User: What surface does this antibody Fv cover on its target, an ArsR family DNA-binding transcriptional regulator from Novosphingobium?

Target: MMEPADSAARPAACPSHDPLVSDLIEALRLLGHPLRFNLITQLAQGPVAVGDLAARNGVSLSIISQQLALLRKAGLVQGRREVKQVFYSLARPRMAEVALALAEMTRTEAALNDSAPARPC

Starting design: VH: QVQLVQSGAEVKKPGASVKVSCKAFGYIFIVYSIHWVRQAPGQGLEWVGWILPFNGDTNYAQKFQGRVTMTRDTSISTAYMELSRLRSDDTAVYYCARNEGGYLELAIWGQGTMVTVSS VL: DIQMTQSPSSVSASVGDRVTIACRASESVSNYLNWYQQRPGKAPQLLIYAASNLQSGVPSRFSGSGSGTDFTLTINSLQPEDFATYYCQQVFSEPRTFGGGTKLEIK

The predicted pose of the binder on its target:
């Protein structure tokens, strides 16, 4: 083992601090919210005007805009103004695939454990 | 092998209904929307609509609204398109295709199902 | 509904030729434009997505360009297997409208 006591410091990126891993963890954290999960799956079907997203989810434009801003800051969605509307689309298309694959795993495991007591949610 | 396999050809009279199936193989069925596209003989491609098998959400072209119903059975990885009140101009090959996510491309297509509507 | 106009509706060309097919949208679709090839009696096959990205397995002689309303598919050095019908599709909004098609025939 060598100590860098002299004149040469070599900063090293630790695997646990990889920017790619940090970005993944943030994306997973954002997906752990019901409205944001639904927004990702809806945007996987194509660009949607922000007003239509609010209507589809039964919430105010202010609420949708706040949630989209969180997703946009994390690089999961992107906004584009077309004429008089703002349209949102996925910036990371495969994230929807991951989200839905996780949902299918949960559904499949519940079916295999059908003898377990029913849960409220 | 990712593939979509459709049900066989149908011959129907005007006013009847038809239900075309599209069975998915080789991938997690609920993850990708299934789009339906038709093509009348000698004509171009026409988008009918999509279904997301995860939750059953659909979107139909306005031209078909009220006559088309898209459903799925996740236990057998199969999507369905039912078209009612058939008329002769519904004669076409009906394709199912898998949407590849946020780029919205249809990269995997079924073989097509010929539906003939004749008196 | 966004209307997609393809031109020409047909073109005759020889093996080795360069062919350009145009697709115009009635309103901007940004880069939400895909290209498909359909051989007689077969299902369509994806060539280009997002205006300019080559689908995996598609030969490099195919290319796409454009944004907004005007898009072009170019085929360099035609091969015998390229004689087919080509369709554009906008996927910006629903309905996901196809162009009318361009039939490419051997001269």
């Amino acid at each position: 083992m060598m100590e860098p006591a002299d004149s040469a410091a070599r900063p090293a990126a630790c695997p646990s601090h990889d920017p790619l891993v940090s970005d993944l963890i943030e994306a997973l954290r954002l997906l752990g919210h019901p409205l944001r999960f639904n927004l990702i799956t809806q945007l996987a079907q194509g660009p949607v005007a922000v007003g239509d997203l609010a209507a589809r989810n039964g919430v105010s434009l202010s609420i949708i805009s706040q949630q989209l801003a969180l997703l946009r800051k994390a690089g999961l969605v992107q906004g584009r103004r077309e004429v008089k509307q703002v349209f949102y689309s996925l910036a990371r298309p495969r994230m929807a695939e991951v989200a839905l694959a996780l949902a299918e795993m949960t559904r499949t495991e519940a079916a295999l454990n059908d003898s377990a007591p029913a849960r409220p949610c | 092998q990712v593939q979509l396999v459709q049900s066989g050809a149908e011959v129907k009279k005007p006013g009847a209904s038809v239900k075309v199936s599209c069975k998915a193989f080789g991938y997690i069925f609920i993850v990708y929307s299934i789009h339906w596209v038709r093509q009348a003989p000698g004509q171009g491609l026409e988008w009918v609509g999509w279904i997301l098998p995860f939750n059953g959400d659909t979107n139909y072209a306005q031209k078909f609204q009220g006559r088309v119903t898209m459903t799925r059975d996740t236990s057998i990885s199969t999507a369905y398109m039912e078209l009612s009140r058939l008329r002769s101009d519904d004669t076409a090959v009906y394709y199912c295709a898998r949407n590849e996510g946020g780029y919205l491309e249809l990269a995997i297509w079924g073989q097509g199902t010929m539906v003939t509507v004749s008196s | 509904d966004i209307q997609m106009t393809q031109s020409p509706s047909s073109v005759s060309a020889s093996v080795g030729d360069r062919v350009t097919i145009a697709c115009r949208a009635s309103e901007s679709v940004s880069n939400y434009l895909n290209w498909y090839q359909q051989r007689p009696g077969k299902a369509p096959q994806l060539l280009i997505y997002a205006a300019s990205n080559l689908q995996s397995g598609v030969p490099s002689r195919f290319s796409g360009s454009g944004s907004g309303t005007d898009f072009t598919l170019t085929i360099n050095s035609l091969q015998p297997e390229d004689f087919a019908t080509y369709y554009c599709q906008q996927v910006f909004s629903e309905p996901r409208t196809f162009g009318g098609g361009t039939k490419l025939e051997i001269k």

Model: The heavy chain lies across the target's helices, from Phe37 and Gln45 to the stretch between Glu97 and Arg107. The light chain covers loop residue Pro47 and strand residues Arg80, Phe87 and Ser89. All structures and binding outcomes here are computed, without experimental backing. Numbering is sequential along each chain, not by an antibody scheme.

User: What's the likely effect of light V91H + E94D?

Model: Likely a large loss in binding. Light Val91 only grazes target Pro47, and light Glu94 grazes Gln45 and Arg56. The variant has no reliable pose, and those faint contacts don't explain the loss. The starting design remains the current lead.

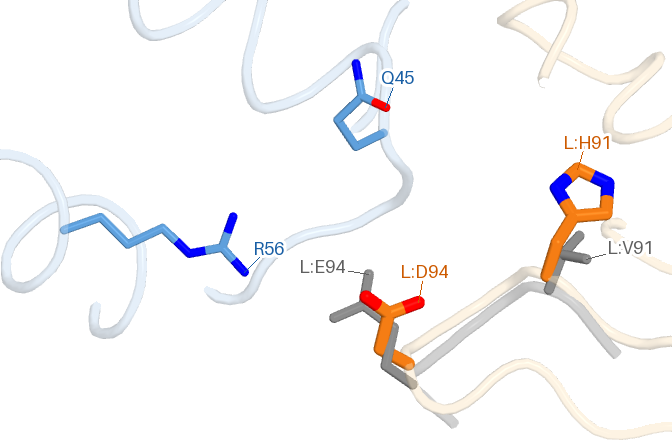
Light V91H + E94D overlaid on the earlier pose, with old side chains gray, new ones orange, and target Gln45 and Arg56 blue. These views use one predicted model apiece and draw its polar contacts as dashes; the text follows the consensus of the predictions, so the two can differ.

User: Assess whether light Y32W + E94Q damages binding.

Model: It does; predicted binding suffers. Light Tyr32 rests against target Pro47 and hydrogen-bonds to Ser89. Tryptophan is bulkier and lacks the hydroxyl, which may matter, but the pose is uncertain and either mutation could be responsible.

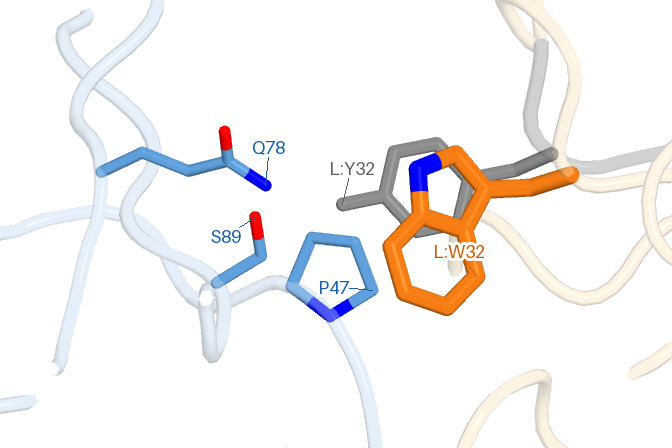
Light Y32W beside target Pro47, Gln78 and Ser89.

User: Does heavy V31I + light R96V cost us anything?

Model: Yes, much of the predicted binding. Heavy Val31 nestles among target Glu97, Leu100 and Ala101, while light Arg96 hydrogen-bonds to the Gln45 backbone. Isoleucine may crowd the helix, and valine's side chain cannot donate that bond, though no dependable pose confirms either idea.

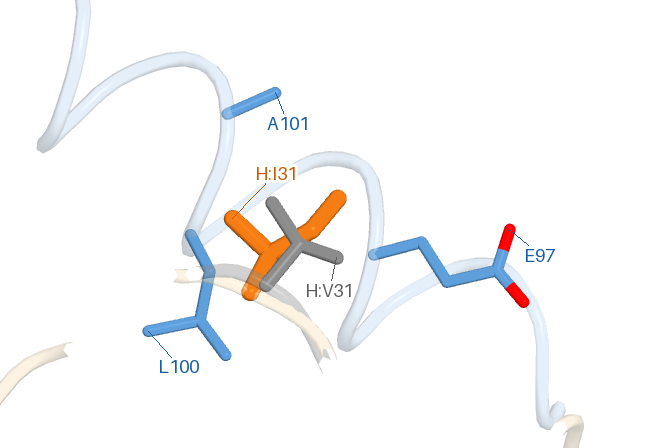
Heavy V31I overlaid on the earlier pose, with target Glu97, Leu100 and Ala101.

User: Should heavy L52G + L104W be considered a downgrade from the current lead?

Model: Yes, a steep predicted downgrade. Heavy Leu52 brushes target Gln45 and Leu100, and heavy Leu104 lies against Gln45 and Gly46. The variant can't be placed confidently; glycine may leave a gap while tryptophan overfills its spot.

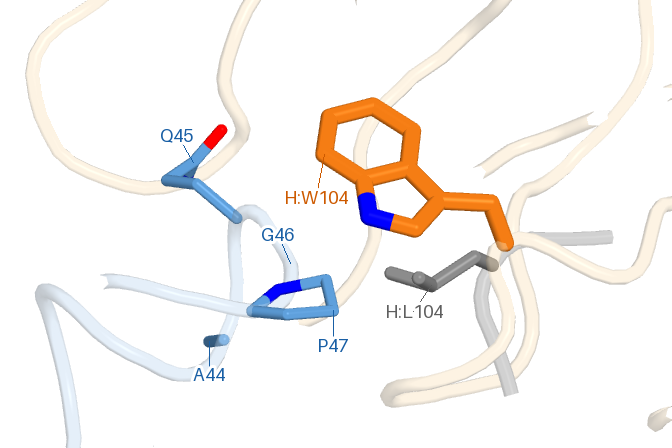
Heavy L104W with target Ala44, Gln45, Gly46 and Pro47.

User: If light Y32I + F92W were the only difference, would binding remain the same?

Model: No, it is expected to fall sharply. Light Tyr32 and Phe92 both meet target Pro47, and Phe92 also meets Phe87. Aromatic rings pair well with proline, so reshaping both plausibly spoils the fit, although the new arrangement is unresolved.

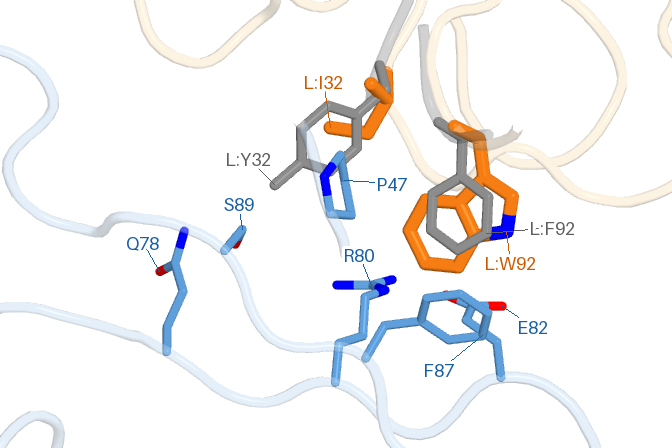
Light Y32I + F92W overlaid on the earlier pose, near target Pro47, Phe87 and Ser89.

User: What's the likely effect of heavy I30P + G101V?

Model: Likely a large gain in binding. Heavy Gly101 hardly reaches target Ala44, whereas valine presses against Ala44, Pro93 and Glu97. Heavy Pro30 keeps isoleucine's contact with target Glu104 but gives up Leu100. Filling space with a nonpolar side chain at 101 is a plausible cause, though this round doesn't isolate it. Both mutations carry forward into the current lead.

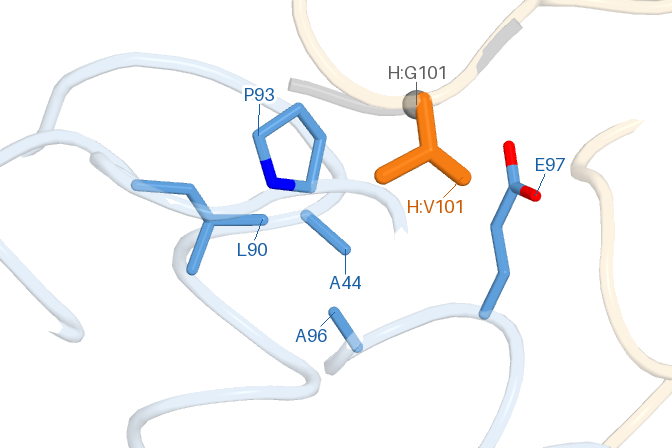
Heavy G101V with target Ala44, Pro93 and Glu97.

User: Assess whether heavy L52D + G102S damages binding.

Model: It does; modelled binding suffers badly. Heavy Leu52 now sits against target Gln45, which aspartate scarcely reaches. Heavy Ser102 meets target Pro93 more fully than glycine does, so the cost may lie in trading nonpolar packing for a charge at 52.

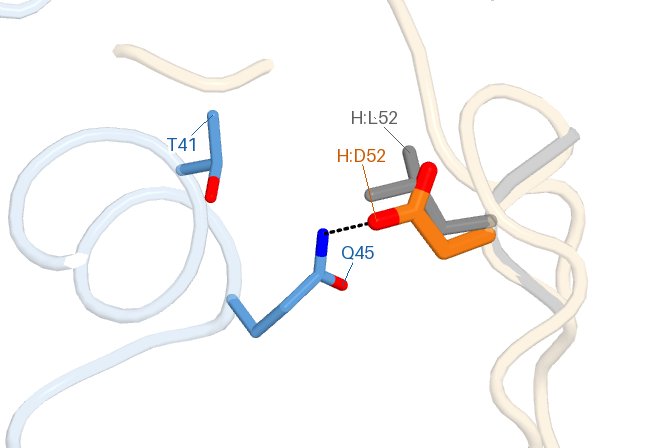
Heavy L52D near target Thr41 and Gln45.

User: Does heavy P30I + Y32G cost us anything?

Model: Yes, predicted binding drops heavily, leaving no trustworthy pose. Heavy Pro30 touches target Glu104, and heavy Tyr32 both leans on and hydrogen-bonds to Glu97. Since the starting design accommodates Ile30, removing the tyrosine side chain is the stronger suspect.

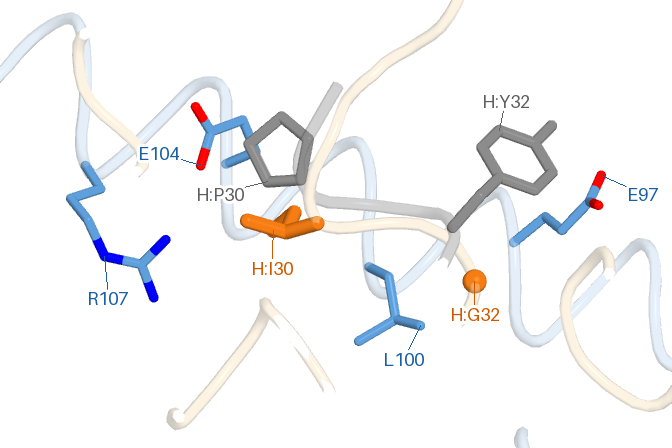
Heavy P30I + Y32G with target Glu97, Leu100, Glu104 and Arg107.

User: Would heavy Y32R + light Y32T count as a downgrade?

Model: Yes, a major one by prediction. The heavy tyrosine engages target Glu97 and the light one Pro47. Arginine could in principle pair with glutamate, but no convincing pose emerges. Losing both rings probably removes useful packing.

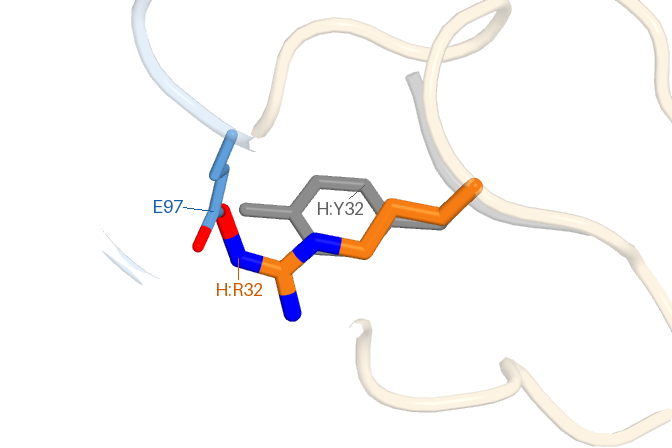
Heavy Y32R beside target Glu97.

User: With only heavy I28W + light F92Y changed, would binding stay the same?

Model: No, computed binding falls a long way. Heavy Ile28 skims target Ala101 and Glu104, while light Phe92 fits against Pro47 and Phe87. Extra bulk at the edge or a hydroxyl in a nonpolar contact might hurt, but the pose is too uncertain to tell.

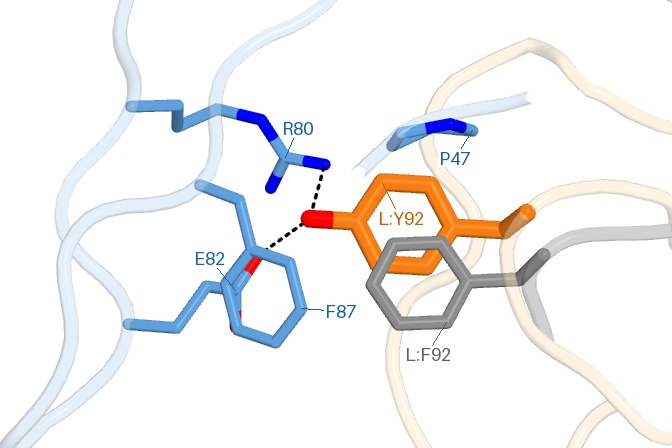
Light F92Y with target Pro47, Arg80, Glu82 and Phe87.

User: What's the likely effect of heavy G102M + light R96G?

Model: Likely a loss in binding. Heavy Met102 reaches target Pro93 and Arg94, where glycine only grazes Pro93. Light Gly96, however, loses arginine's hydrogen bond to the target Gln45 backbone and makes no lasting contact. That loss may outweigh the added packing.

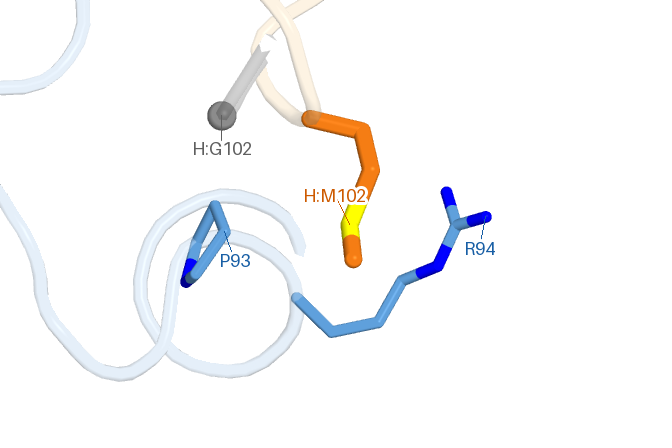
Heavy G102M beside target Pro93 and Arg94.

User: Assess whether heavy S33T + L104E damages binding.

Model: It does; predicted binding suffers severely. Heavy Ser33 hydrogen-bonds to target Gln45, and heavy Leu104 covers Gln45 and Gly46. The variant's placement is unclear, but threonine's methyl could disturb the bond, and glutamate would be costly to bury.

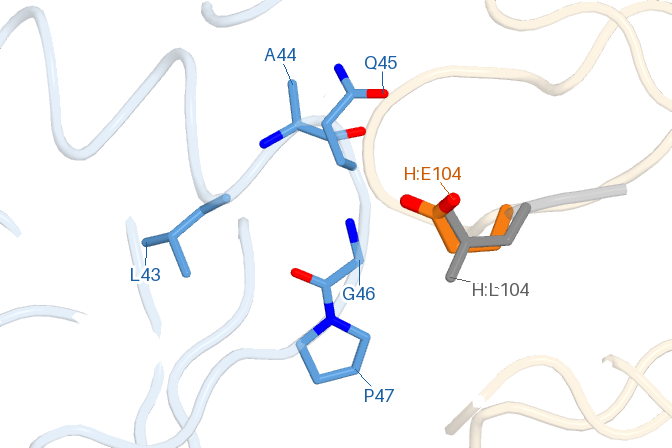
Heavy L104E with target Ala44, Gln45, Gly46 and Pro47.

User: Does light S30G + Y32F cost us anything?

Model: Yes, predicted binding is lower. Light Gly30 loses serine's hydrogen bond to target Arg80, while light Phe32 still rests on Pro47. Heavy Phe54 gains contact with target Glu104, apparently too little to compensate. The missing bond is a likely cause, though the tyrosine hydroxyl may also count.

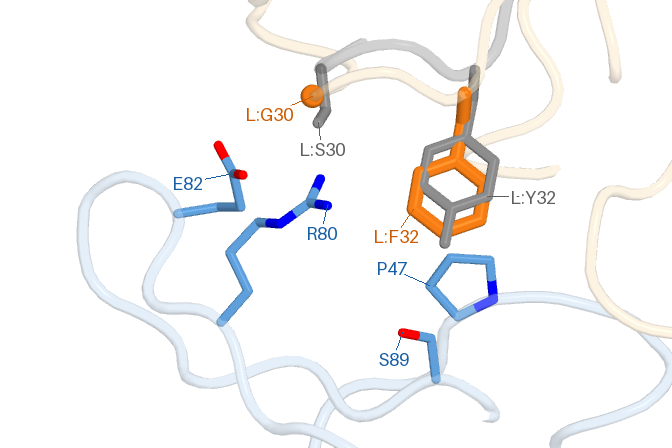
Light S30G + Y32F with target Pro47, Arg80, Glu82 and Ser89.

User: Is heavy Y32R + light Y32W a downgrade from the current lead?

Model: Yes, a large computed downgrade. Heavy Arg32 replaces tyrosine's packing and hydrogen bond with a salt bridge to target Glu97, and heavy Val31 loses touch with that glutamate. Light Trp32 keeps target Pro47 and adds Ser89. These contacts don't readily explain so large a drop; perhaps charge pairing cannot replace the ring's fit.

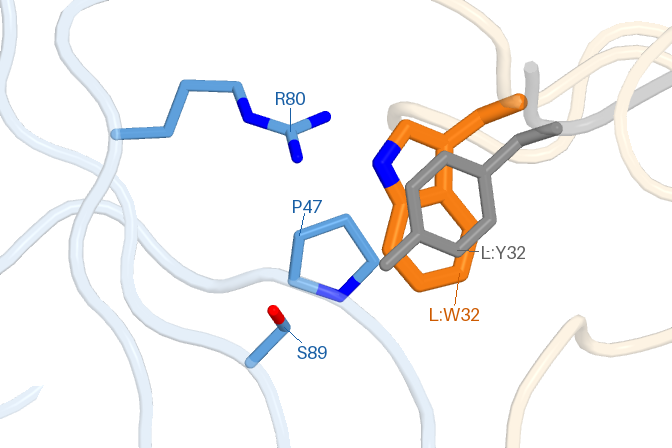
Light Y32W near target Pro47, Arg80 and Ser89.

User: If heavy L52F + V101I were the only difference, would binding remain the same?

Model: No, it is predicted to increase. Heavy Phe52 keeps leucine's contact with target Gln45 and extends to Leu100. Heavy Ile101, like valine, meets Ala44, Pro93 and Glu97, while heavy Val31 loses its Glu97 contact. Larger nonpolar side chains may fill the interface more snugly, though their contributions can't be separated. Both join the current lead.

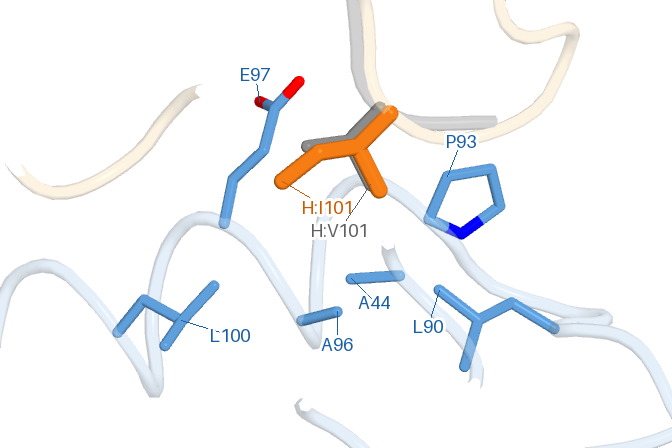
Heavy V101I with target Ala44, Pro93, Glu97 and Leu100.

User: Which design is best overall?

Model: The one carrying heavy I30P + L52F + G101I, with the light chain unchanged. Its interface is confidently modelled, and its predicted binding is far better than the starting design's.

Final design: VH: QVQLVQSGAEVKKPGASVKVSCKAFGYIFPVYSIHWVRQAPGQGLEWVGWIFPFNGDTNYAQKFQGRVTMTRDTSISTAYMELSRLRSDDTAVYYCARNEIGYLELAIWGQGTMVTVSS VL: DIQMTQSPSSVSASVGDRVTIACRASESVSNYLNWYQQRPGKAPQLLIYAASNLQSGVPSRFSGSGSGTDFTLTINSLQPEDFATYYCQQVFSEPRTFGGGTKLEIK

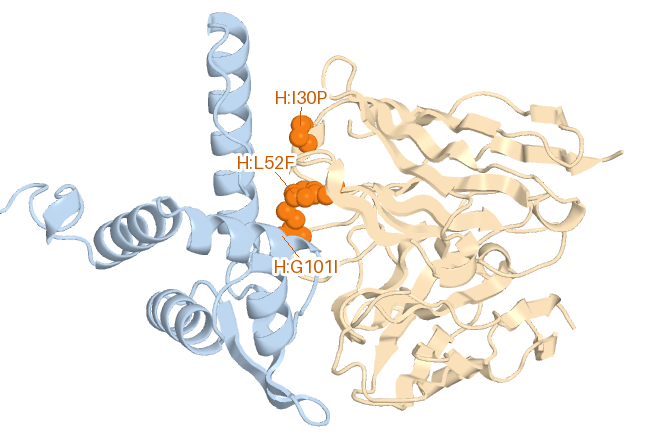
The whole final complex, with the target pale blue, the binder pale orange and side chains that differ from the start as orange spheres.

User: What does this target want from a binder?

Model: The predictions favor nonpolar packing on the helices: isoleucine or valine at heavy 101 against target Ala44, Pro93 and Glu97, and phenylalanine at heavy 52 spanning Gln45 and Leu100. Heavy Pro30 sits on target Glu104, and heavy Phe54, never varied, covers Phe37, Leu100, Ala103 and Arg107.

They also favor keeping heavy Tyr32 on target Glu97, light Tyr32 and Phe92 around target Pro47, and heavy Trp50 and Leu104 against target Gln45. The hydrogen bonds to preserve run from heavy Ser33 and light Arg96 to Gln45, and from light Ser30 to Arg80.

They disfavor charges at heavy 32, 52 and 104, glycine in place of contacting side chains, and bulkier rings around Pro47. Because every round pairs two mutations, each of these single-position preferences is an inference.